# Fitting an antibody to the helices of a core-binding domain

An arginine near the start of the target chain reaches into the antibody and meets both of its variable domains. It belongs to a core-binding (CB) domain-containing protein from a Bacillota bacterium, and it sits on a largely helical surface that mixes charged and hydrophobic side chains.

Here is the target: MTVRGKVHFLTAYIEFLLDEGIKSEEYYLADASRFLRFLLTRVEQGDVQAFVEKFSPSYQKRLRRTLRKFYTFARKELQITNKVLEEI

And here is the starting Fv: VH: EVKLEESGGGLVQPGRSMKLSCVASGFPFSLFPMNWVRQSPEKGLEWIAQILTKVFNYETYYSDSVKGRFTISRDDSKSSVYLQMKNLRSEDMGIYYCTWESFKGLNWGQGTSVTVSS VL: DVVMTQTPLSLPVSLGDQASISCRSSQSVQDEFGLIFLHWYLQKPGQSPKLLIHRVSNRASGVPDRFSGSGSGTDFTLKISRVEAEDLGVYFCSQDQHLPFTFGGGTKLELK

Predicted complex (target, then binder):
């Protein structure tokens, strides 16, 4: 994904978060930005869960929350269908 | 209400320098890329420079026409973006707009006029 | 660089006429998800450009439904079904998928 593509995607995501009334958008954006390549690839069942489990337990809790919001955005705004939300 | 207020334009001699400022309000400025776009009768609307956000390490990009002469910067604590213009030429003359970049396209200030004349 | 070519450069109309403005990009402005980053702006005399239509066909807030956008590939059209006096000005198409951002040369909608 090009720099322009990342900018468009994250800009759309931040506008979605603002529309949802999210006040901690910096944490959501930081996590999405940091892992953007992985999050945008087609993932098999369990891939996101296995990815999350690599981190500390305290970060896992935050990461699941921010990733749930991210994949909600991807489903709603980009019409990307996968089963990540059902697994995390 | 979203506002973008440019300032710092005016009359300048060729070869001299000028710094434009833009103060933003009404949106979370630090989360959005900022751009400068100029408008002249000869070239119409012309994108000049972009500065990205903290998550992109504030990376900057420039049109070839200004690269090496202009510097874009931002101060998120002041909700401000700047354009330092050096070695100004007559072809740099025009109205300079500060824009914030949304997923829906550009949102424009009112512009500040730059006249390059001897 | 993506060249944006607008036609016509001047479009004289009577109030109530239908107007149609064409924009062609020299290359695709579509991303990997199929979103097309082609926008339309209206600049009224003495004002800065204002967003009219984003991503081909989506009207900006407050834009009346007499404005519609369409297109695919590299060919795009802005239509005004019944021109009103407040619609007069210069229309620009634009792309922000590629740097440098580029703009059409403008179409001046003016009274006959």
């Amino acid at each position: 994904m090009t720099v322009r593509g990342k900018v468009h995607f994250l800009t759309a995501y931040i506008e979605f978060l603002l529309d949802e009334g999210i006040k901690s958008e910096e944490y959501y954006l930081a996590d999405a930005s940091r892992f953007l390549r992985f999050l945008l690839t087609r993932v098999e069942q369990g891939d996101v869960q296995a990815f999350v489990e690599k981190f500390s337990p305290s970060y896992q809790k935050r990461l699941r929350r921010t990733l749930r919001k991210f994949y909600t955005f991807a489903r709603k705004e980009l019409q990307i269908t996968n089963k990540v939300l059902e697994e995390i | 209400e979203v506002k973008l207020e440019e300032s710092g334009g005016g009359l300048v001699q060729p070869g001299r320098s000028m710094k434009l400022s833009c103060v933003a309000s009404g949106f979370p400025f630090s989360l959005f890329p900022m751009n400068w776009v100029r408008q002249s009768p000869e070239k119409g609307l012309e994108w000049i420079a972009q500065i990205l956000t903290k998550v992109f390490n504030y990376e900057t990009y420039y049109s070839d026409s200004v690269k090496g002469r202009f510097t874009i910067s931002r101060d998120d604590s002041k909700s401000s973006v700047y354009l330092q213009m050096k070695n100004l030429r007559s072809e740099d003359m025009g109205i300079y707009y500060c824009t914030w970049e949304s997923f829906k396209g550009l949102n424009w200030g009112q512009g500040t006029s730059v006249t390059v004349s001897s | 660089d993506v060249v944006m070519t607008q036609t016509p450069l001047s479009l004289p109309v009577s109030l109530g006429d239908q107007a149609s403005i064409s924009c062609r990009s020299s290359q695709s402005v579509q991303d990997e998800f199929g979103l097309i980053f082609l926008h339309w702006y209206l600049q009224k005399p003495g004002q800065s450009p204002k967003l009219l239509i984003h991503r081909v066909s989506n009207r900006a807030s407050g834009v009346p439904d007499r404005f519609s956008g369409s297109g695919s590939g590299t060919d795009f059209t802005l239509k005004i079904s019944r021109v009103e006096a407040e619609d007069l000005g210069v229309y620009f198409c634009s792309q922000d998928q590629h740097l440098p951002f580029t703009f059409g040369g403008g179409t001046k909608l003016e009274l006959k």

Numbering runs sequentially along each chain. Antibody residues are marked VH or VL, and unmarked residues belong to the target. Every structure and binding change here is a computer prediction, with no experimental observation behind it. Each round modifies the incumbent, the best design so far, and is compared with it.

## The helix from R4 to E15 and its flanks

Round 1 is VH L52->P + VL F33->Y. The leucine, in CDR-H2, rests against V7, and the phenylalanine, in CDR-L1, sits among M1, F9 and I80. Predicted binding is far weaker, and the complex cannot be modelled with confidence. Proline may distort its loop, or the added hydroxyl may suit its oily surroundings poorly.

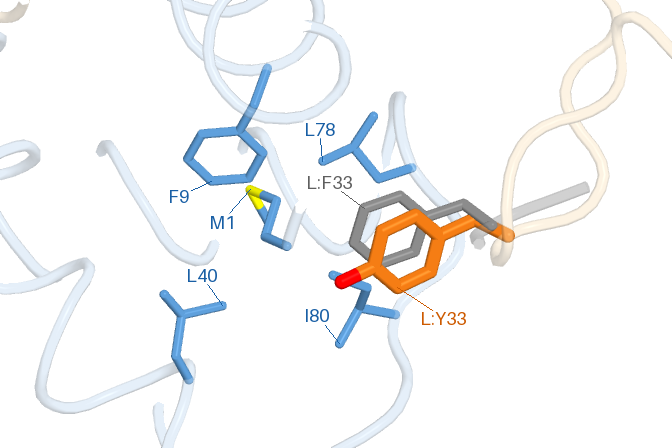
VL F33->Y beside M1, F9 and I80, with the old side chain gray, the new one orange and target residues blue. In every panel, a dashed line is a polar contact in that particular model; a bond that most other predictions lack is treated as absent in the text.

Round 2 brings VH F103->S + VL F101->D. The CDR-H3 ring covers H8, T11 and A12, with a backbone hydrogen bond to E15, while the CDR-L3 ring leans on R4. This design is superior by the score and becomes the incumbent. Serine gives up H8, keeps the rest and adds a hydrogen bond to E15. Aspartate forms a salt bridge with R4, and VL D96 settles against H8. Giving charged target residues polar partners plausibly explains the gain.

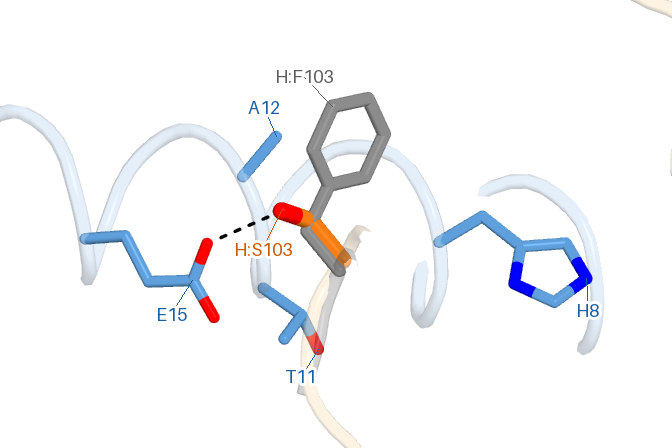
VH F103->S with H8, T11, A12 and E15.

In round 3 we have VH L31->G + VH S103->N. The CDR-H1 leucine touches I14, L18 and E25, and the serine bonds to E15. The result is far inferior by the score, with no reliable placement on the target. Glycine probably costs packing and loosens the loop, though asparagine may share the blame.

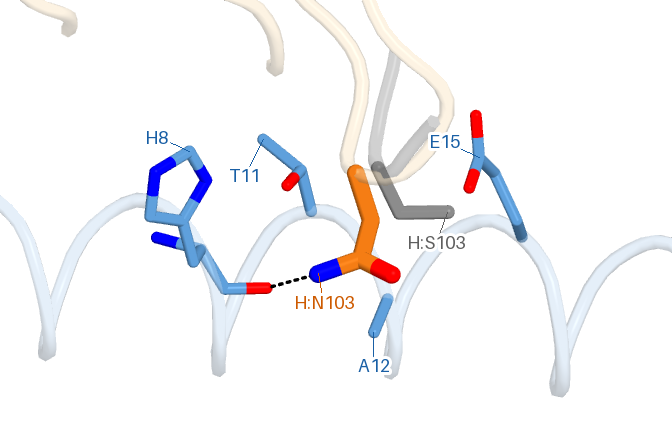
VH S103->N near H8, T11, A12 and E15.

Round 4 combines VH L31->Y + VL L35->W. The first leucine lies against I14, L18 and E25, and the second, in CDR-L1, has no lasting contact. Predicted binding is stronger, and both substitutions carry forward. Tyrosine spans I14, E25 and L29, while tryptophan reaches A12, E77 and L78. The larger rings seem to cover surface that the leucines leave open.

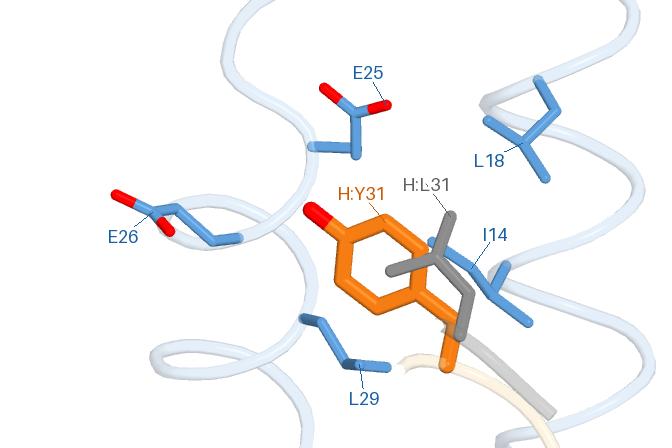
VH L31->Y among I14, L18, E25, E26 and L29.

Round 5 makes VH F56->D + VL D96->L. The CDR-H2 phenylalanine lies across K6, V7 and L10, and the CDR-L3 aspartate meets H8 through packing and a backbone hydrogen bond. Predicted binding becomes much weaker, and no dependable structure emerges. A charge beside V7 and L10 is likely costly, and the leucine could also disturb the fit at H8.

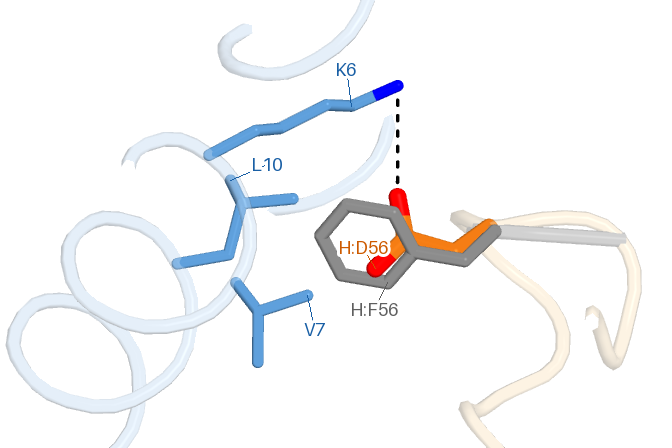
VH F56->D facing K6, V7 and L10.

Next comes round 6, VH S103->F + VL D101->Y, replacing the serine at E15 and the aspartate paired with R4. By the score, it is far inferior. Phenylalanine regains H8, and tyrosine touches and hydrogen-bonds to R4, but the salt bridge is gone. VL F33 also loses L40, and VL D96 its packing on H8. A neutral hydrogen bond may be a poor replacement for a charge pair.

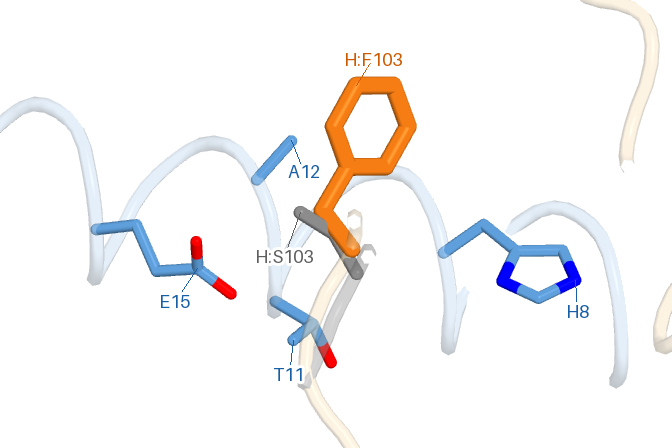
VH S103->F alongside H8, T11, A12 and E15.

## The hydrophobic patches and their charged neighbours

Round 7 is VH P28->S + VL F33->D. The CDR-H1 proline touches L18, and the phenylalanine now nestles among M1, L40, L78 and I80. The pair proves far inferior by the score, leaving the binding geometry uncertain. Both substitutions put polar groups where hydrophobic ones meet, which is the likely trouble.

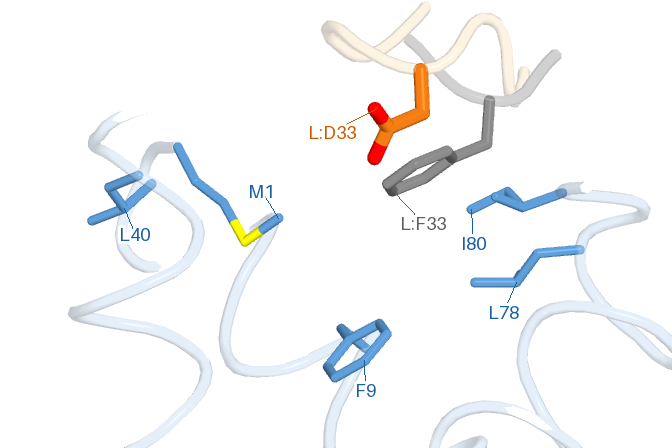
VL F33->D amid M1, F9, L40, L78 and I80.

Round 8 stays within CDR-H1, with VH Y31->R + VH P33->A. Tyrosine covers I14, E25 and L29, while proline only grazes V7 and T11. We get much weaker predicted binding and no trustworthy complex. Any attraction between arginine and E25 may be outweighed by losing the aromatic ring or the proline's rigidity.

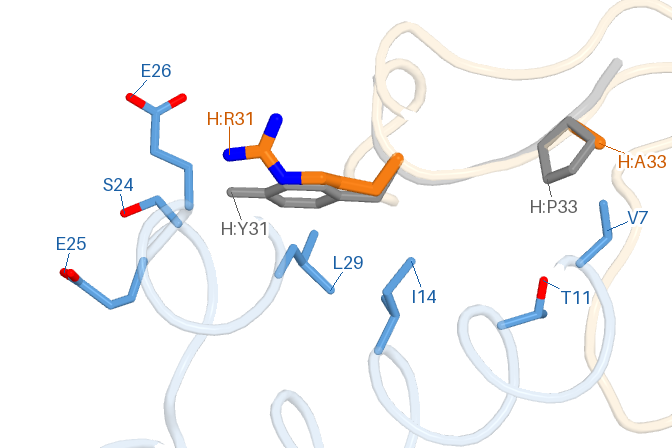
VH Y31->R + VH P33->A with V7, T11, I14, E25 and L29.

For round 9, take VH F56->Y + VL L99->K. The ring sits on K6, V7 and L10, and the CDR-L3 leucine brushes R4. Predicted binding is far weaker. Tyrosine keeps the same neighbours and lysine lies against R4, so lost contacts do not explain it. Repulsion between the positive charges, or a partly buried hydroxyl, might.

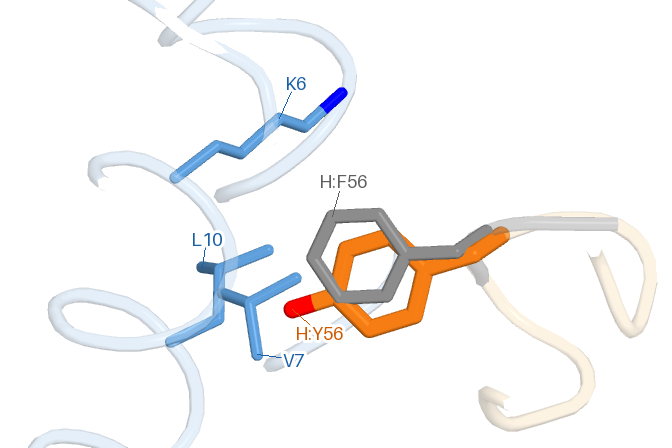
VH F56->Y next to K6, V7 and L10.

Round 10 tries VH S103->F + VL D101->I, again replacing partners of E15 and R4. It comes out far inferior by the score. Phenylalanine meets H8, A12 and E15, and its backbone bond shifts to T11. Isoleucine finds no stable contact, and VL F33 and VL D96 lose the same packing as in round 6. VH S102 and VH K104 gain a hydrogen bond and a salt bridge to E15, apparently too little to offset the losses.

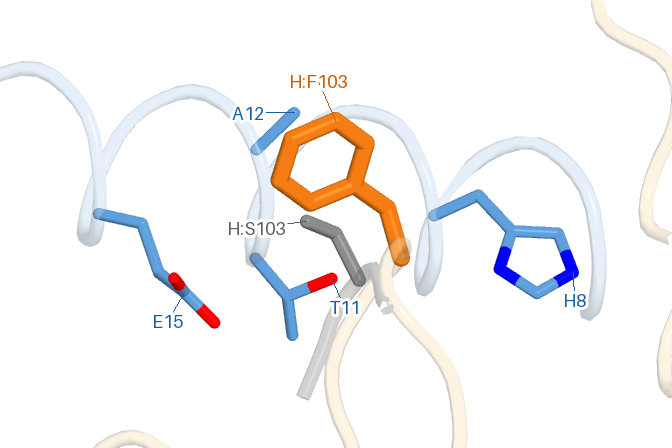
VH S103->F shown with H8, T11, A12 and E15.

Round 11 pairs VH L52->A + VL L99->P. One leucine rests on V7, and the other skims R4. Much weaker predicted binding follows, without a credible bound arrangement. Alanine may leave a gap over V7, and proline may bend the loop that carries VL D96 and VL D101.

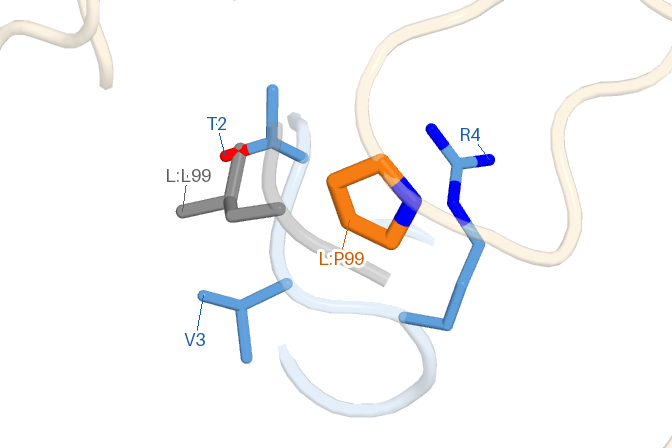
VL L99->P near T2, V3 and R4.

## Around H8 and E25

Round 12 is VH S30->R + VL F37->H. The CDR-H1 serine has no regular partner, and the CDR-L1 phenylalanine touches H8. Predicted binding is stronger, making this the new incumbent. Arginine forms a salt bridge with E25, and histidine stays against H8. VH Y31 also gains a hydrogen bond to E25, and VL W35 reaches F9. The bonds around E25 are a plausible cause, though histidine may contribute too.

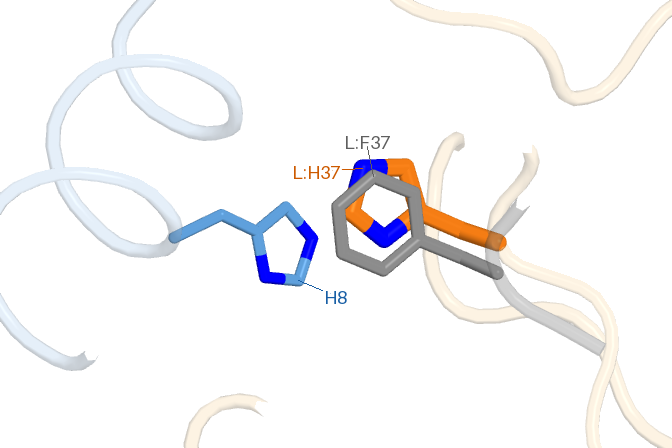
VL F37->H beside H8.

Round 13 changes two glutamines, VL Q30->E + VL Q97->A. The first, in CDR-L1, has no persistent contact, and the second, in CDR-L3, lightly touches R4 and H8. Predicted binding is about the same, so the incumbent stays. The replacements are just as peripheral, suggesting that neither position bears much load.

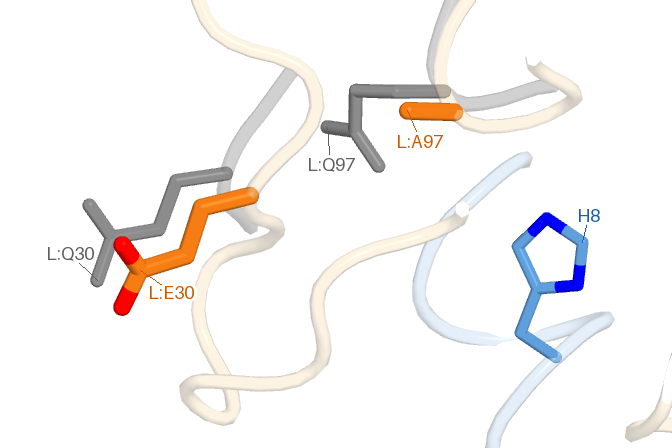
VL Q30->E + VL Q97->A with H8.

Round 14 makes VH S103->F + VL H98->F. The serine contacts T11, A12 and E15, while the CDR-L3 histidine has no firm contact. The design is roughly level by the score and is not kept. VH F103 retains T11, A12 and the backbone bond to E15, and VL F98 stays unengaged. Phenylalanine thus seems tolerable at VH 103, which points indirectly to VL 101 as the main influence in rounds 2, 6 and 10.

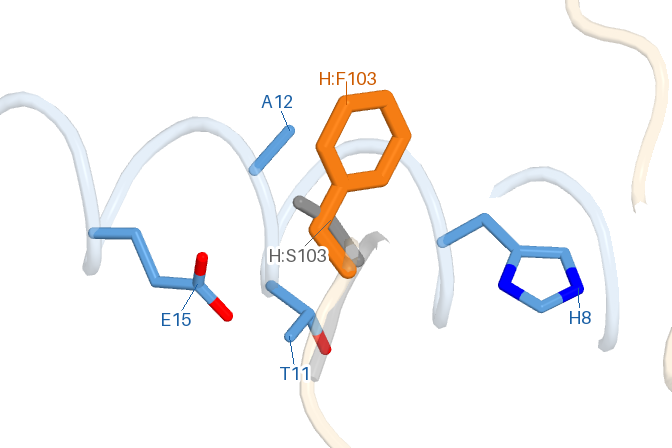
VH S103->F in the neighbourhood of H8, T11, A12 and E15.

## CDR-H1 and the surface from I14 to L29

Round 15 introduces VH Y31->H + VH F56->W. Tyrosine covers I14, E25, E26 and L29 and hydrogen-bonds to E25, while phenylalanine covers K6, V7 and L10. Predicted binding is far weaker. Histidine keeps the bond but loses L29, and tryptophan keeps the same neighbours. VH R30 adds a salt bridge to E26, and VL E32 meets M1. Perhaps the lost L29 contact or the tryptophan's bulk outweighs those additions.

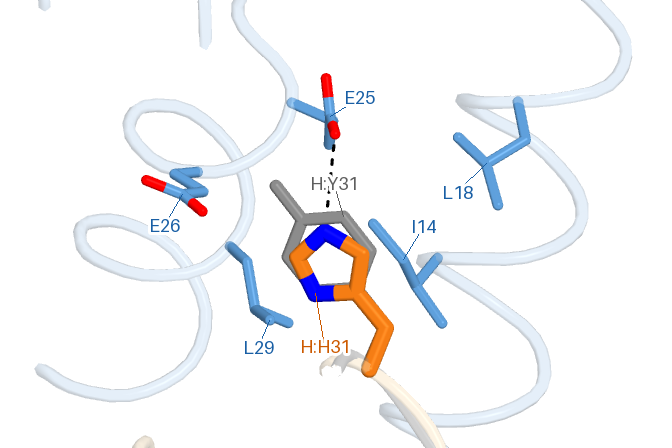
VH Y31->H with I14, E25, E26 and L29.

In round 16, VH Y31->H + VL E32->G replaces that same tyrosine and a CDR-L1 glutamate that grazes M1, T2 and G5. This is far inferior by the score. Histidine holds I14 and E25 but misses E26 and L29, although VH R30 picks up E26. Glycine makes no lasting contact, and VL F33 slips off L40. A smaller ring and a looser CDR-L1 could both matter.

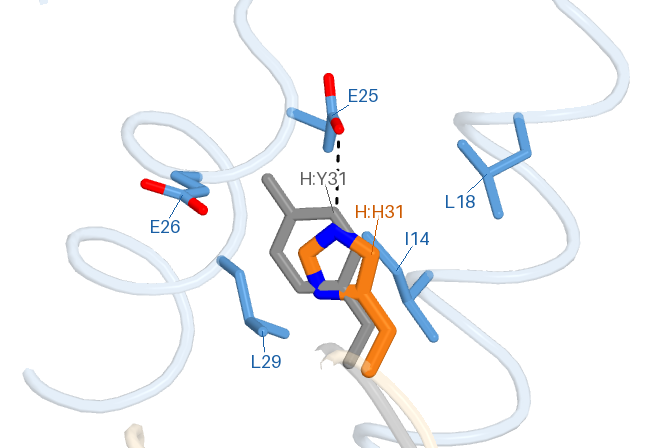
VH Y31->H near I14, L18, E25, E26 and L29.

Round 17 is VH Y31->F + VH L52->F, removing the hydroxyl near E25 and enlarging the residue on V7. Predicted binding is weaker. Both rings keep their predecessors' packing partners, but the hydrogen bond disappears, and VH R30 switches from E25 to E26. The hydroxyl may help organize this corner, or the added ring may crowd V7.

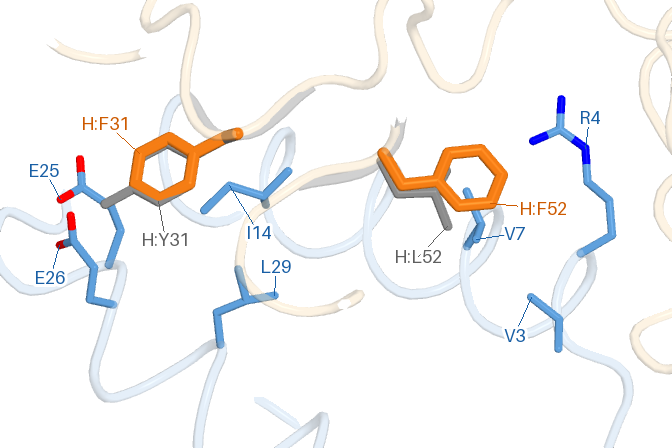
VH Y31->F + VH L52->F with V7, I14, E25, E26 and L29.

Round 18 gives us VH Y31->N + VH E101->H. The tyrosine stretches from I14 to L29, and the CDR-H3 glutamate only brushes R4, H8 and T11. By the score, the design is inferior. Asparagine keeps I14 and the bond to E25 but loses E26 and L29, while histidine remains marginal. The hydrogen bond alone probably cannot replace the ring's reach, although the lost negative charge may also count.

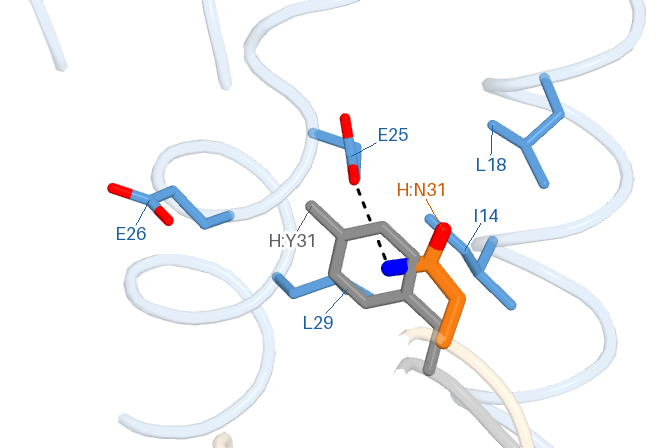
VH Y31->N among I14, E25, E26 and L29.

## The whole interface

The best design is the incumbent from round 12, with far stronger predicted binding than the start and a confidently modelled interface. It carries VH S30->R + VH L31->Y + VH F103->S + VL L35->W + VL F37->H + VL F101->D.

Here is its sequence: VH: EVKLEESGGGLVQPGRSMKLSCVASGFPFRYFPMNWVRQSPEKGLEWIAQILTKVFNYETYYSDSVKGRFTISRDDSKSSVYLQMKNLRSEDMGIYYCTWESSKGLNWGQGTSVTVSS VL: DVVMTQTPLSLPVSLGDQASISCRSSQSVQDEFGWIHLHWYLQKPGQSPKLLIHRVSNRASGVPDRFSGSGSGTDFTLKISRVEAEDLGVYFCSQDQHLPDTFGGGTKLELK

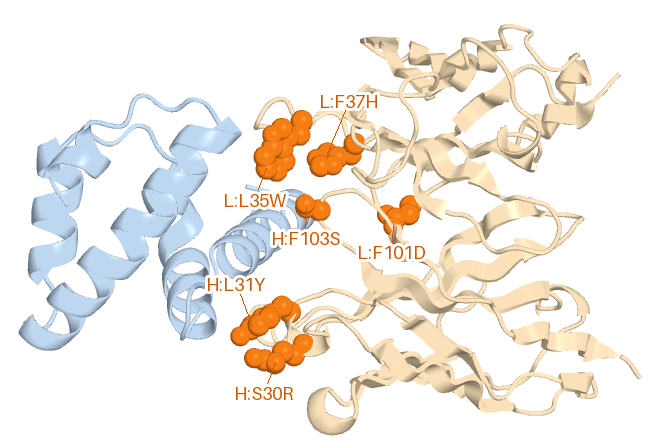
The final complex, with the target pale blue, the antibody pale orange and the side chains that differ from the start as orange spheres.

So what does this target want? The substitutions all come in pairs, so preferences at single positions are inferences. The predictions favor complementary charges, with aspartate at VL 101 facing R4 and arginine at VH 30 facing E25. They favor tyrosine at VH 31, which both reaches L29 and bonds to E25, and a broad aromatic at VL 35 against F9, A12 and E77.

They also favor keeping the hydrophobic contacts: VL F33 among M1, F9, L40 and L78, VH L52 and VH F56 around V7, and VH P28 by L18, alongside the untested VH F32. VL D96 and VL H37 attend to H8, while VH 103 appears to accept serine or phenylalanine. The changes to avoid, by these predictions, are polar groups in the hydrophobic patches, a positive charge or a lost acid beside R4, and new glycines or prolines in the contacting loops.